# Redesigning a Minibinder Against a DUF2564 Family Protein, Substitution by Substitution

The target is a DUF2564 family protein from Bacillaceae.

Target sequence: MTRPSEERYGYNELKQVEMAIKSAEHMVGQATRSMDEGQLQAATQALEDAKKQYYDAFSHQTGVDQAFFEFSSELIDKLSHQLDEARD

Starting minibinder: SEEEAVEFVEEVVREFLEENGLEDFEVDVSPEMLDENTPVVSVAVTPEAEEDGFLMLFFVDVDGASEEEIRAEVERYIEMMARAYRKWKRKLQ

The two are predicted to dock like this:
Amino acid sequence: MTRPSEERYGYNELKQVEMAIKSAEHMVGQATRSMDEGQLQAATQALEDAKKQYYDAFSHQTGVDQAFFEFSSELIDKLSHQLDEARD
Amino acid sequence: SEEEAVEFVEEVVREFLEENGLEDFEVDVSPEMLDENTPVVSVAVTPEAEEDGFLMLFFVDVDGASEEEIRAEVERYIEMMARAYRKWKRKLQ
């Protein structure tokens, strides 16, 4: 049975956005614990990939998912701030 | 187990929803793999009146995570969701 949320237009695309953000969160966490430059660069790339998926999904949305994109934007901003702090 | 993690995450999600005054939400929790080696738990939260258009989706780490770590992660997401929901509701008024 399909969950009710899974029947929304673009659900799989939104799910991919959140998966990309979660993957970036893992990469940022690893990089900030190690402070390894290679890991920091990889985390930066993962976050950029998540942003790209975010904006691609945003370009397809019809306005009904505004809260989702605000939530996801805040997650992305927090990760970006963490990386900025780590590189100082 | 996978089943125990799913049940615990749902319990914690509902607990924090209640603490944030968001008791009338549908919660759908499922096991997922972030990649081939990374189990997570998918959480979808919507108002019971789904046609209102609010949807929140996030993934909780459960592999090697303590109950305290899971609670902390869920708390973060639910507090962020609550802010987004209140903004969205104000827009409807």

Every structure and every ranking described here was computed, not measured, and whether any of these designs really binds is unknown.

## 1. E10K/D28E/M56A

The first variant was built on the starting design, which served as the first running best. E10, on the binder's helix 1, and D28, on strand 1, had no steady contact with the target. M56, on strand 3, lay against the target's F71. The substitutions reversed a charge at 10, lengthened an acid at 28 and trimmed a large hydrophobic side chain at 56.

The variant ranked level with the starting design, which was kept. K10 still touched nothing on the target. E28 reached the target's P4 and S5, with H-bonds to the side chain and backbone of S5, while A56 stayed against F71. The binder's M81 and A84 also moved onto F71, which may have made up for the smaller side chain at 56.

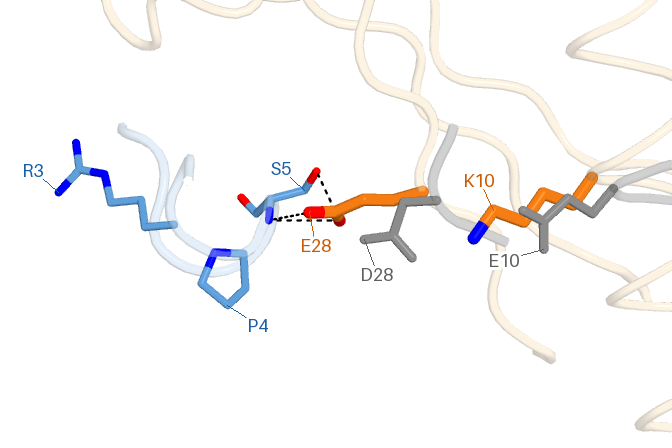
D28E and E10K near the target's R3, P4 and S5, with the old side chains in gray, the new ones in orange and the target's residues in blue. Each close-up shows one of several predicted models, with close polar atoms joined by dashes; the discussion ignores those that don't recur across predictions.

## 2. R83V

R83 sits on the binder's helix 2, where it formed a salt bridge with the target's E74. Valine is shorter, uncharged and hydrophobic, so it could not keep that pairing.

The ranking hardly moved, and the starting design remained the running best. V83 made no steady contact with the target. The lost salt bridge therefore seems to have counted for little in the prediction, perhaps because charged side chains at an interface edge can be satisfied by water instead.

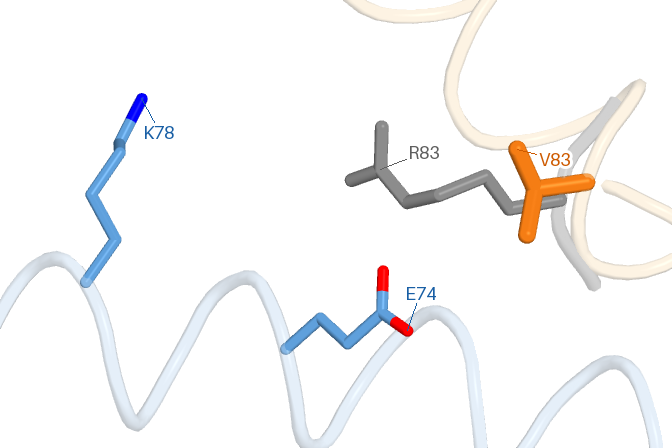
R83V, with the target's E74 and K78.

## 3. D28E/L34P/E73T

This variant again lengthened the acid at 28, which had no steady contact. On the same strand, L34 lay against the target's M19 and K22, and proline took its place. On helix 2, E73 formed a salt bridge with K22 while sitting close to the like-charged E25 of the target; threonine removed the charge.

The variant fell far below the running best and was dropped. E28 gained contact with the target's R3 and an H-bond to S5, and P34 still touched M19 and K22, but T73 touched nothing. Elsewhere, the binder's Y77 lost its H-bond to K22 and its contact with L75. Proline lacks the backbone N–H that strands use for pairing, so L34P is a plausible culprit, though the three substitutions were not separated.

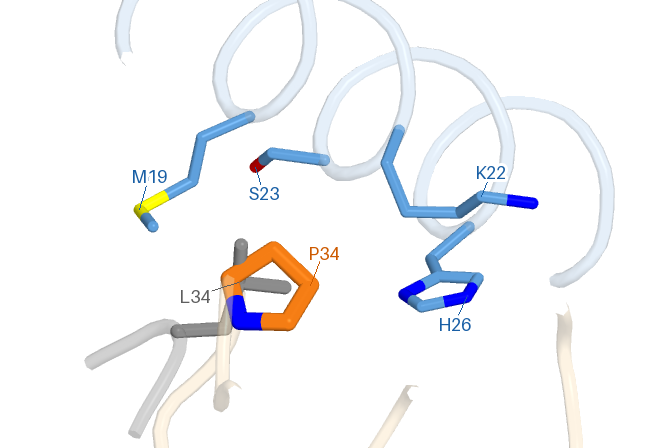
L34P, with the target's M19, K22, S23 and H26.

## 4. D61T

D61 lies in a loop of the binder. It made a salt bridge with the target's K22 and both an H-bond and side-chain contact with H26. Threonine is still polar but carries no charge.

The variant came out about even with the running best, which did not change. T61 kept an H-bond to K22 but lost H26, while the binder's L34 picked up contacts with the target's S23 and H26. The retained H-bond and the new contacts from L34 may have offset the missing charge.

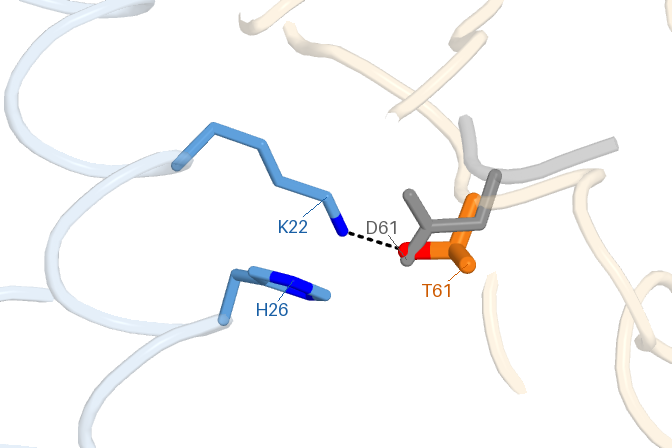
D61T, with the target's K22 and H26.

## 5. M80I

M80, on helix 2, rested against the target's F71, E74 and L75. Isoleucine is also hydrophobic, but it is branched and less flexible.

This variant ranked higher and became the running best. I80 held on to F71 and E74 and exchanged L75 for K78, and the neighbouring M81 now met F71 as well. The number of partners at 80 did not grow, so the contacts explain the gain only in part; a stiffer side chain, with less freedom to lose on binding, may have helped.

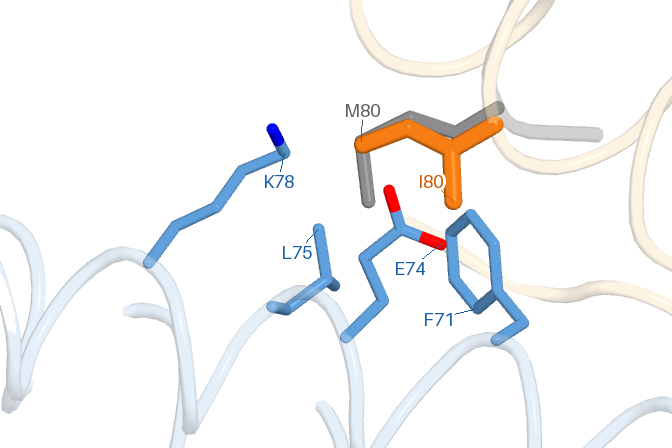
M80I, with the target's F71, E74, L75 and K78.

## 6. L55I/D61F

Built on the M80I design, this variant changed one strand and one loop position. L55, on strand 3, touched the target's R8. D61 still had its salt bridge with K22 and its H-bond to H26. Isoleucine kept position 55 hydrophobic, while phenylalanine replaced the acid at 61 with a large aromatic ring.

It ranked far lower, and the running best stood. I55 shifted to the target's S5, and F61 lay against K22, E25 and H26. F61 thus touched more residues than D61 had, but its ring could not replace the salt bridge in this polar, charged neighbourhood. That is a likely weakness, although L55I was not tested apart from it.

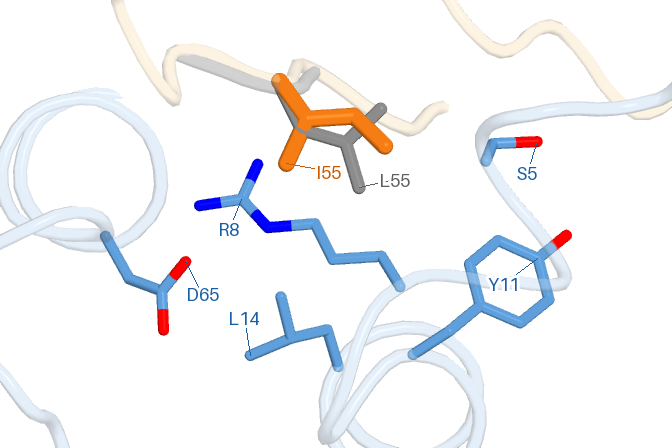
L55I, with the target's S5, R8, Y11, L14 and D65.

## 7. T46I/M56A/W88Y

T46, on strand 2, had only marginal contact with the target's R8. M56 lay against A67, F68 and F71, and W88, on helix 2, against A67. The substitutions made 46 more hydrophobic, shortened 56 and exchanged one aromatic for a smaller one with a hydroxyl at 88.

The variant outranked the M80I design and replaced it as the running best. I46 settled firmly against R8, A56 kept only F71, and Y88 touched Q66 as well as A67. The binder's D28 also gained a salt bridge with R3. M56A had made no difference in the first variant, which also carried two other changes, so the added contacts at 46 and 88 are the more natural explanation, but no single substitution can be credited.

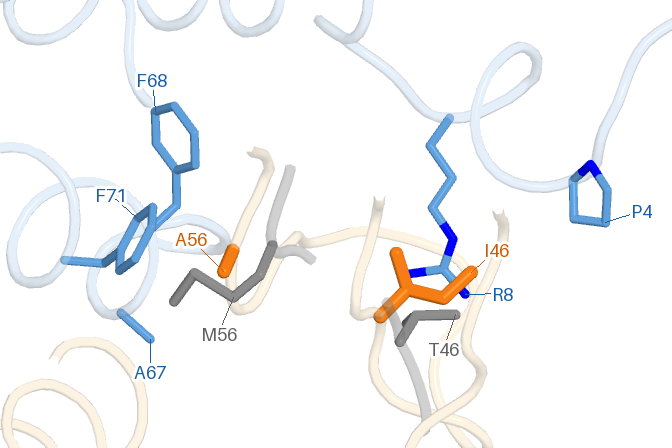
M56A and T46I, with the target's P4, R8, A67, F68 and F71.

## 8. E26D/G53A/L57F

E26, on strand 1, only brushed the target's P4. G53, in a loop, used its backbone to H-bond to R8. L57, on strand 3, was surrounded by the target's Y11, L14, K15, E18 and F68. The variant shortened the acid, added a methyl group at 53 and put an aromatic ring at 57.

It ranked lower, leaving the running best in place. D26 touched nothing, and A53 traded the R8 H-bond for a backbone-to-backbone one with V64. F57 kept most of its neighbours but lost L14. A bulkier ring may fit this enclosed site less well, though the change at 53 could equally be responsible.

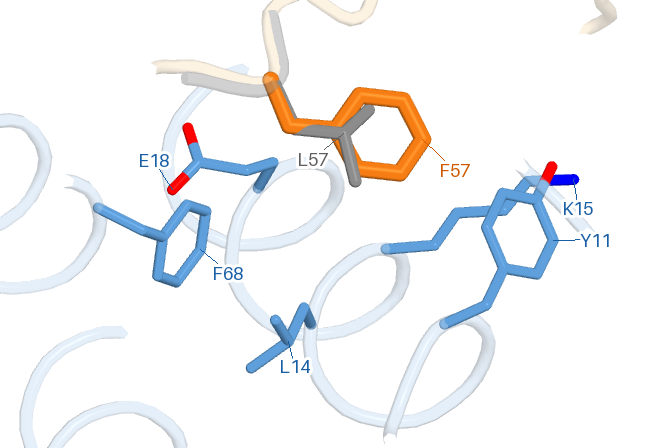
L57F, with the target's Y11, L14, K15, E18 and F68.

## 9. L34N/G53E

L34 again lay against the target's M19 and K22, and the backbone of G53 H-bonded to R8. Asparagine made 34 polar, and glutamate gave the loop a long, charged side chain.

The result was a far lower rank, and the running best was kept. N34 made only slight contact with M19 and H26, E53 lay against the target's F68, and the binder's D28 lost all its contacts with S5. Asparagine is poorly suited to replacing a hydrophobic contact with M19, and a charged group gains little from a phenylalanine. Either change could have done the damage.

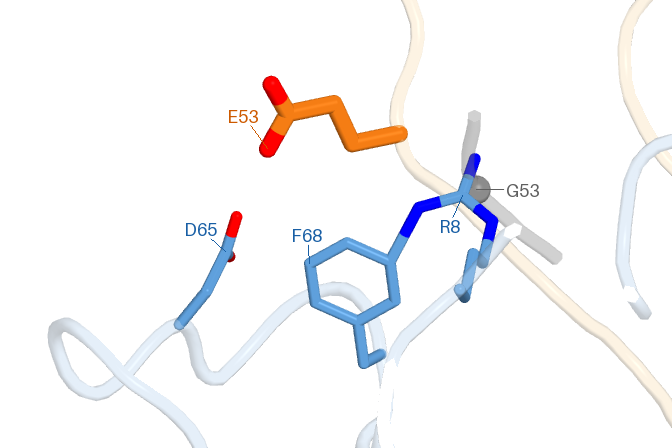
G53E, with the old binder laid onto the new pose, and the target's R8, D65 and F68.

## 10. S42E/L57I

S42, on strand 2, had no steady contact with the target. L57 touched Y11, L14, K15, E18 and F68. Glutamate brought a negative charge to 42, and isoleucine kept 57 hydrophobic while changing its shape.

This variant ranked higher and became the running best. E42 formed salt bridges with both R3 and K15 of the target and an H-bond to Y11. I57 kept every neighbour except K15. An acid between two basic residues is a natural match, so S42E probably contributed, but the pair was not split.

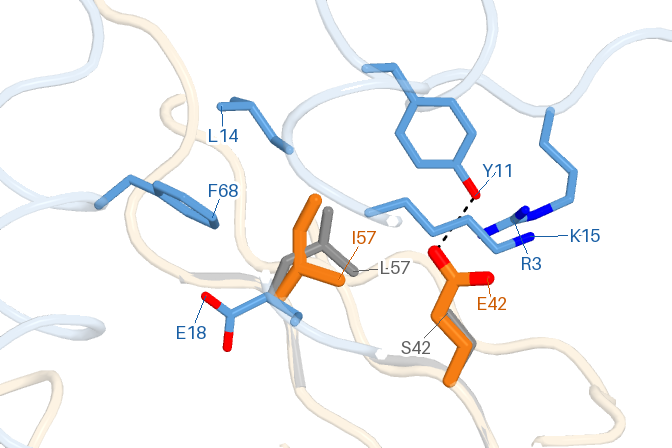
L57I and S42E, with the target's R3, Y11, L14, K15, E18 and F68.

## 11. E32D/M33Y/L55A

E32, on strand 1, had a salt bridge and side-chain contact with the target's K15. Next to it, M33 only grazed M19. L55 was lightly placed near A67, F68 and F71. The variant shortened the acid, introduced an aromatic at 33 and cut 55 down to a methyl group.

It tied with the running best, so the S42E/L57I design stayed. D32 kept the salt bridge, while Y33 and A55 made the same faint contacts as before. Since aspartate carries the same charge as glutamate, the essential pairing with K15 survived.

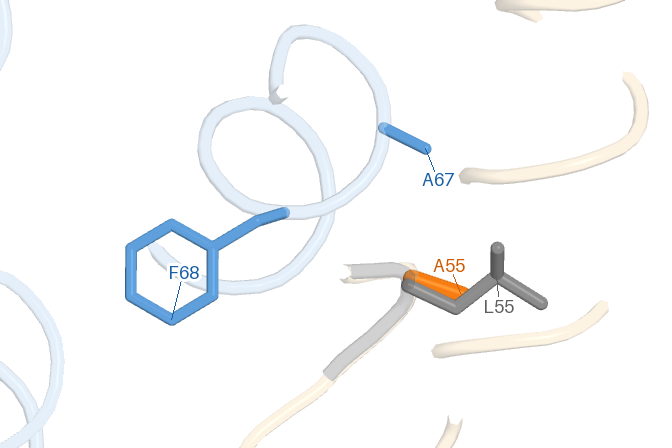
L55A, with the target's A67 and F68.

## 12. E42F/D61N/Y77R

E42 held its salt bridges with R3 and K15 and its H-bond to Y11. D61 paired with K22 and H26. Y77, on helix 2, H-bonded to the target's K22 and E25 and lay against F71 and L75. The variant removed two negative charges and replaced a tyrosine with a positively charged arginine.

It dropped far down the ranking and was not carried forward. F42 still touched Y11 and K15 but paired with neither R3 nor K15, N61 only skimmed K22, and R77 formed a salt bridge with E18 while losing L75. Removing acids that faced basic residues probably hurt, but the three effects cannot be told apart.

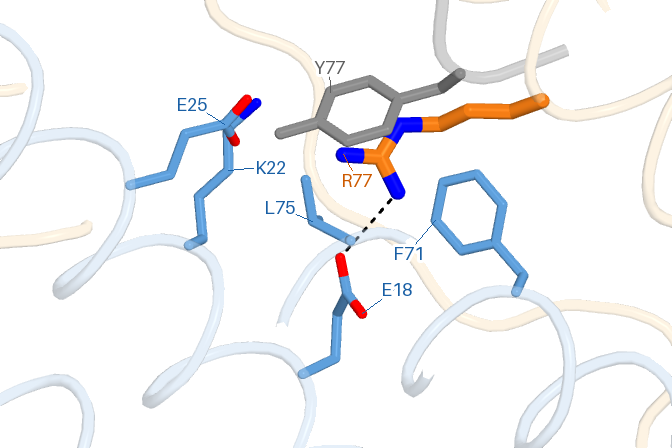
Y77R, with the target's E18, K22, E25, F71 and L75.

## 13. I57G/E73S/K87E

I57 lay against the target's Y11, L14, E18 and F68. E73 had its salt bridge with K22, close to the like-charged E25. K87, on helix 2, formed a salt bridge with E70. Glycine left 57 with no side chain, serine took the charge from 73, and glutamate reversed the charge at 87.

The variant ranked far lower, and the running best was untouched. The binder was predicted in a different pose, where G57 lay only loosely near S23 and M27, S73 touched nothing and E87 was close only to Q41. Losing a central hydrophobic side chain while setting an acid opposite E70 would both be expected to weaken the original arrangement.

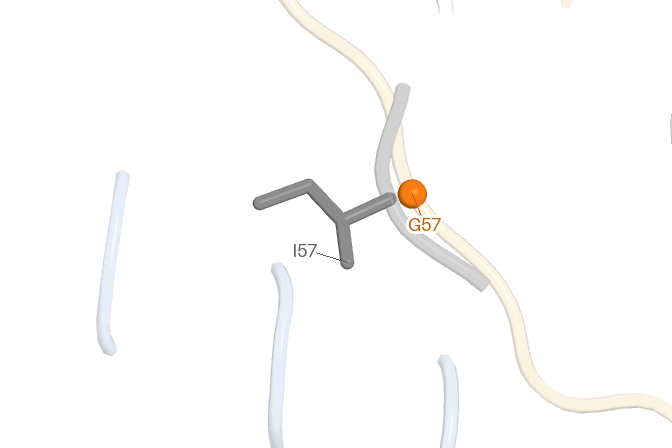
I57G, with the old binder laid onto the new pose; no target residue is close enough to be drawn.

## 14. L55A

This variant tested L55A alone. L55 sat loosely near the target's A67, F68 and F71.

The ranking was essentially unchanged, and so was the running best. A55 had the same faint contacts, although the binder's I46 lost S5 and Y77 lost its H-bond to K22. A side chain that contributes little contact can apparently be shortened at little predicted cost.

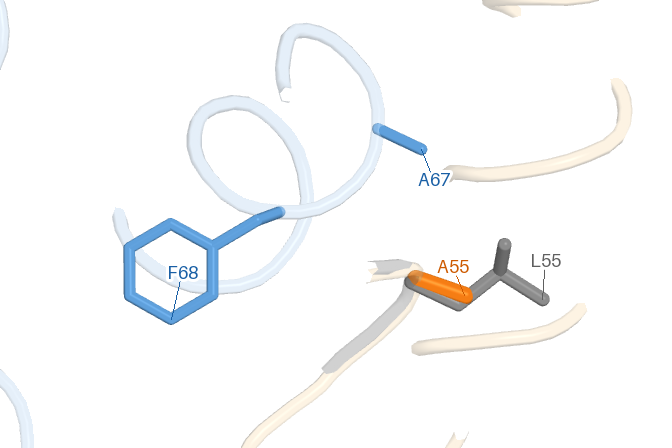
L55A on its own, with the target's A67 and F68.

## 15. R76E

R76, on helix 2, formed a salt bridge with the target's E25. Glutamate reversed its charge.

The variant finished level, and no change was carried forward. E76 found a new salt bridge with the target's K78. Charges of both signs lie within reach of this position, which may be why the reversal was tolerated.

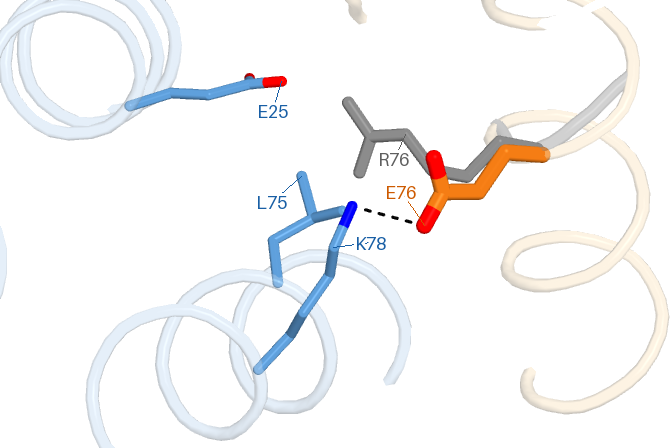
R76E, with the target's E25, L75 and K78.

## 16. D52G

D52, in a loop, made an H-bond to the target's R8 through its backbone. Glycine removed the side chain and its charge.

No real difference in rank followed, and the running best held. G52 lost the H-bond and stayed only loosely near R8 and V64. In the running best, the binder's E50 formed a salt bridge with R8, so the contact from 52 may have been partly redundant.

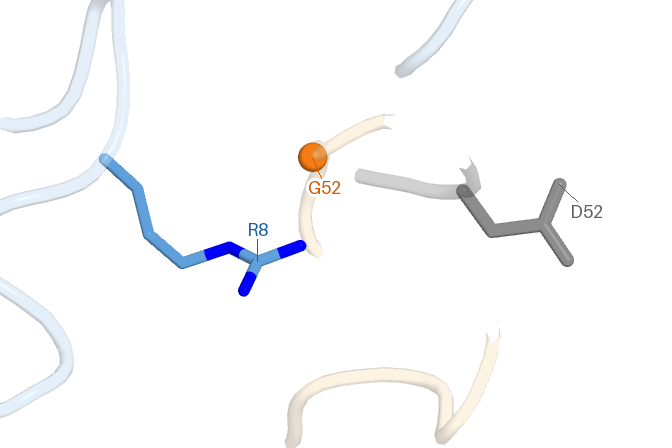
D52G, with the old binder laid onto the new pose, and the target's R8.

## 17. K91S

K91, near the end of helix 2, formed a salt bridge with the target's E70. Serine is short and uncharged.

The two designs ranked about equally, so K91 was retained. S91 had no steady contact with the target. K87 also paired with E70 in the running best, which may have made the second lysine dispensable.

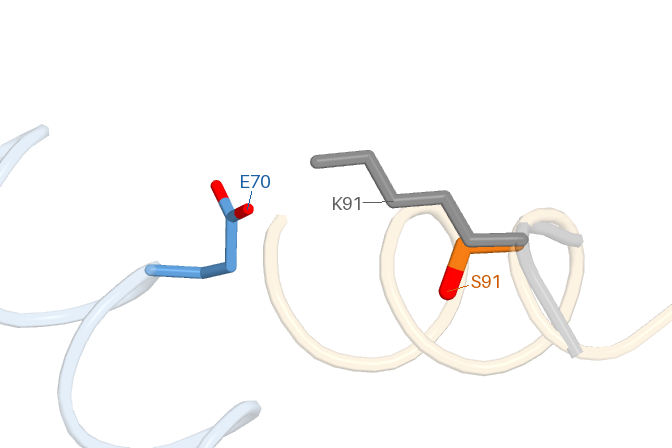
K91S, with the target's E70.

## 18. D28L/E32D/F58L

D28 had a salt bridge with the target's R3 and H-bonds to the side chain and backbone of S5. E32 paired with K15, and F58, on strand 3, lay against F71. Leucine replaced the acid at 28 and the aromatic at 58, while 32 became a shorter acid.

The variant neither gained nor lost appreciably, and the running best continued. L28 lay against T2, P4 and S5, D32 kept its salt bridge, and L58 still met F71. New hydrophobic contact at 28 may have balanced the lost polar pairing.

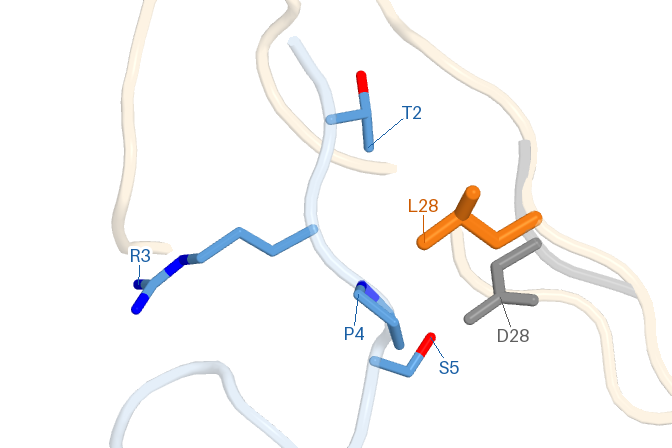
D28L, with the target's T2, R3, P4 and S5.

## 19. D61H

D61 again formed a salt bridge with the target's K22 and contacted H26, including by H-bond. Histidine removed the negative charge.

The variant ranked lower and was set aside. H61 touched K22 but made no H-bond or salt bridge to it, and it lost H26. T61 had also lacked a charge, yet it kept an H-bond to K22 and held its rank, so a polar link to K22 may be what matters here.

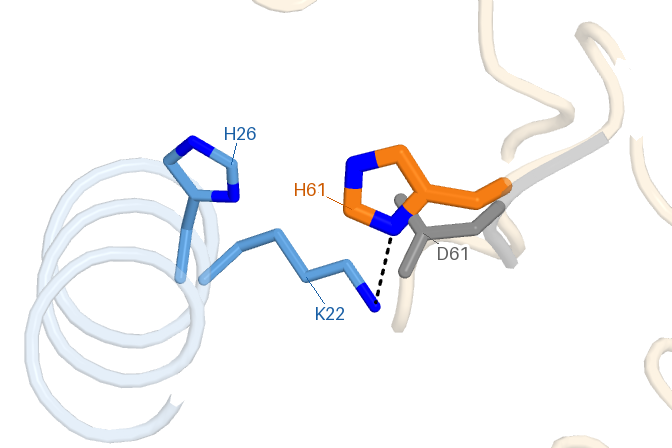
D61H, with the target's K22 and H26.

## The best design

The overall best was the S42E/L57I variant, which also carried M80I, T46I, M56A and W88Y. It ranked far above the starting design, and its interface was predicted with confidence.

Final design: SEEEAVEFVEEVVREFLEENGLEDFEVDVSPEMLDENTPVVEVAVIPEAEEDGFLAIFFVDVDGASEEEIRAEVERYIEIMARAYRKYKRKLQ

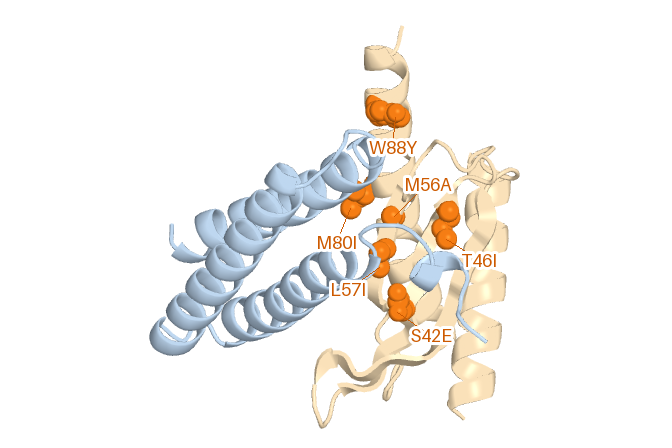
The whole final complex, with the target in pale blue, the binder in pale orange and the side chains that differ from the start as orange spheres.

## What this target wants from a binder

The predictions favor a hydrophobic centre ringed by matched charges. Position 57 faces the target's Y11, L14 and F68 and suits a branched aliphatic side chain; phenylalanine and glycine appeared only in lower-ranked combinations. Position 80, beside F71, favors isoleucine over methionine, the clearest single gain. Position 34, against M19 and K22, is best left as leucine, since proline and asparagine both came with large losses, though never alone. At 56, alanine is enough to keep F71.

Around that centre, the target's basic residues call for acids: position 42 for R3 and K15, 32 for K15, and 61 for K22. At 61, threonine was tolerated, histidine ranked lower, and phenylalanine and asparagine fell far in combinations. Isoleucine at 46 and tyrosine at 88 belong to a favorable set, but their separate value is unknown.

Positions 52, 55, 76, 83 and 91 tolerated the single substitutions tried, so they offer room for change. The predictions advise against emptying the hydrophobic centre or giving up several charge pairings at once.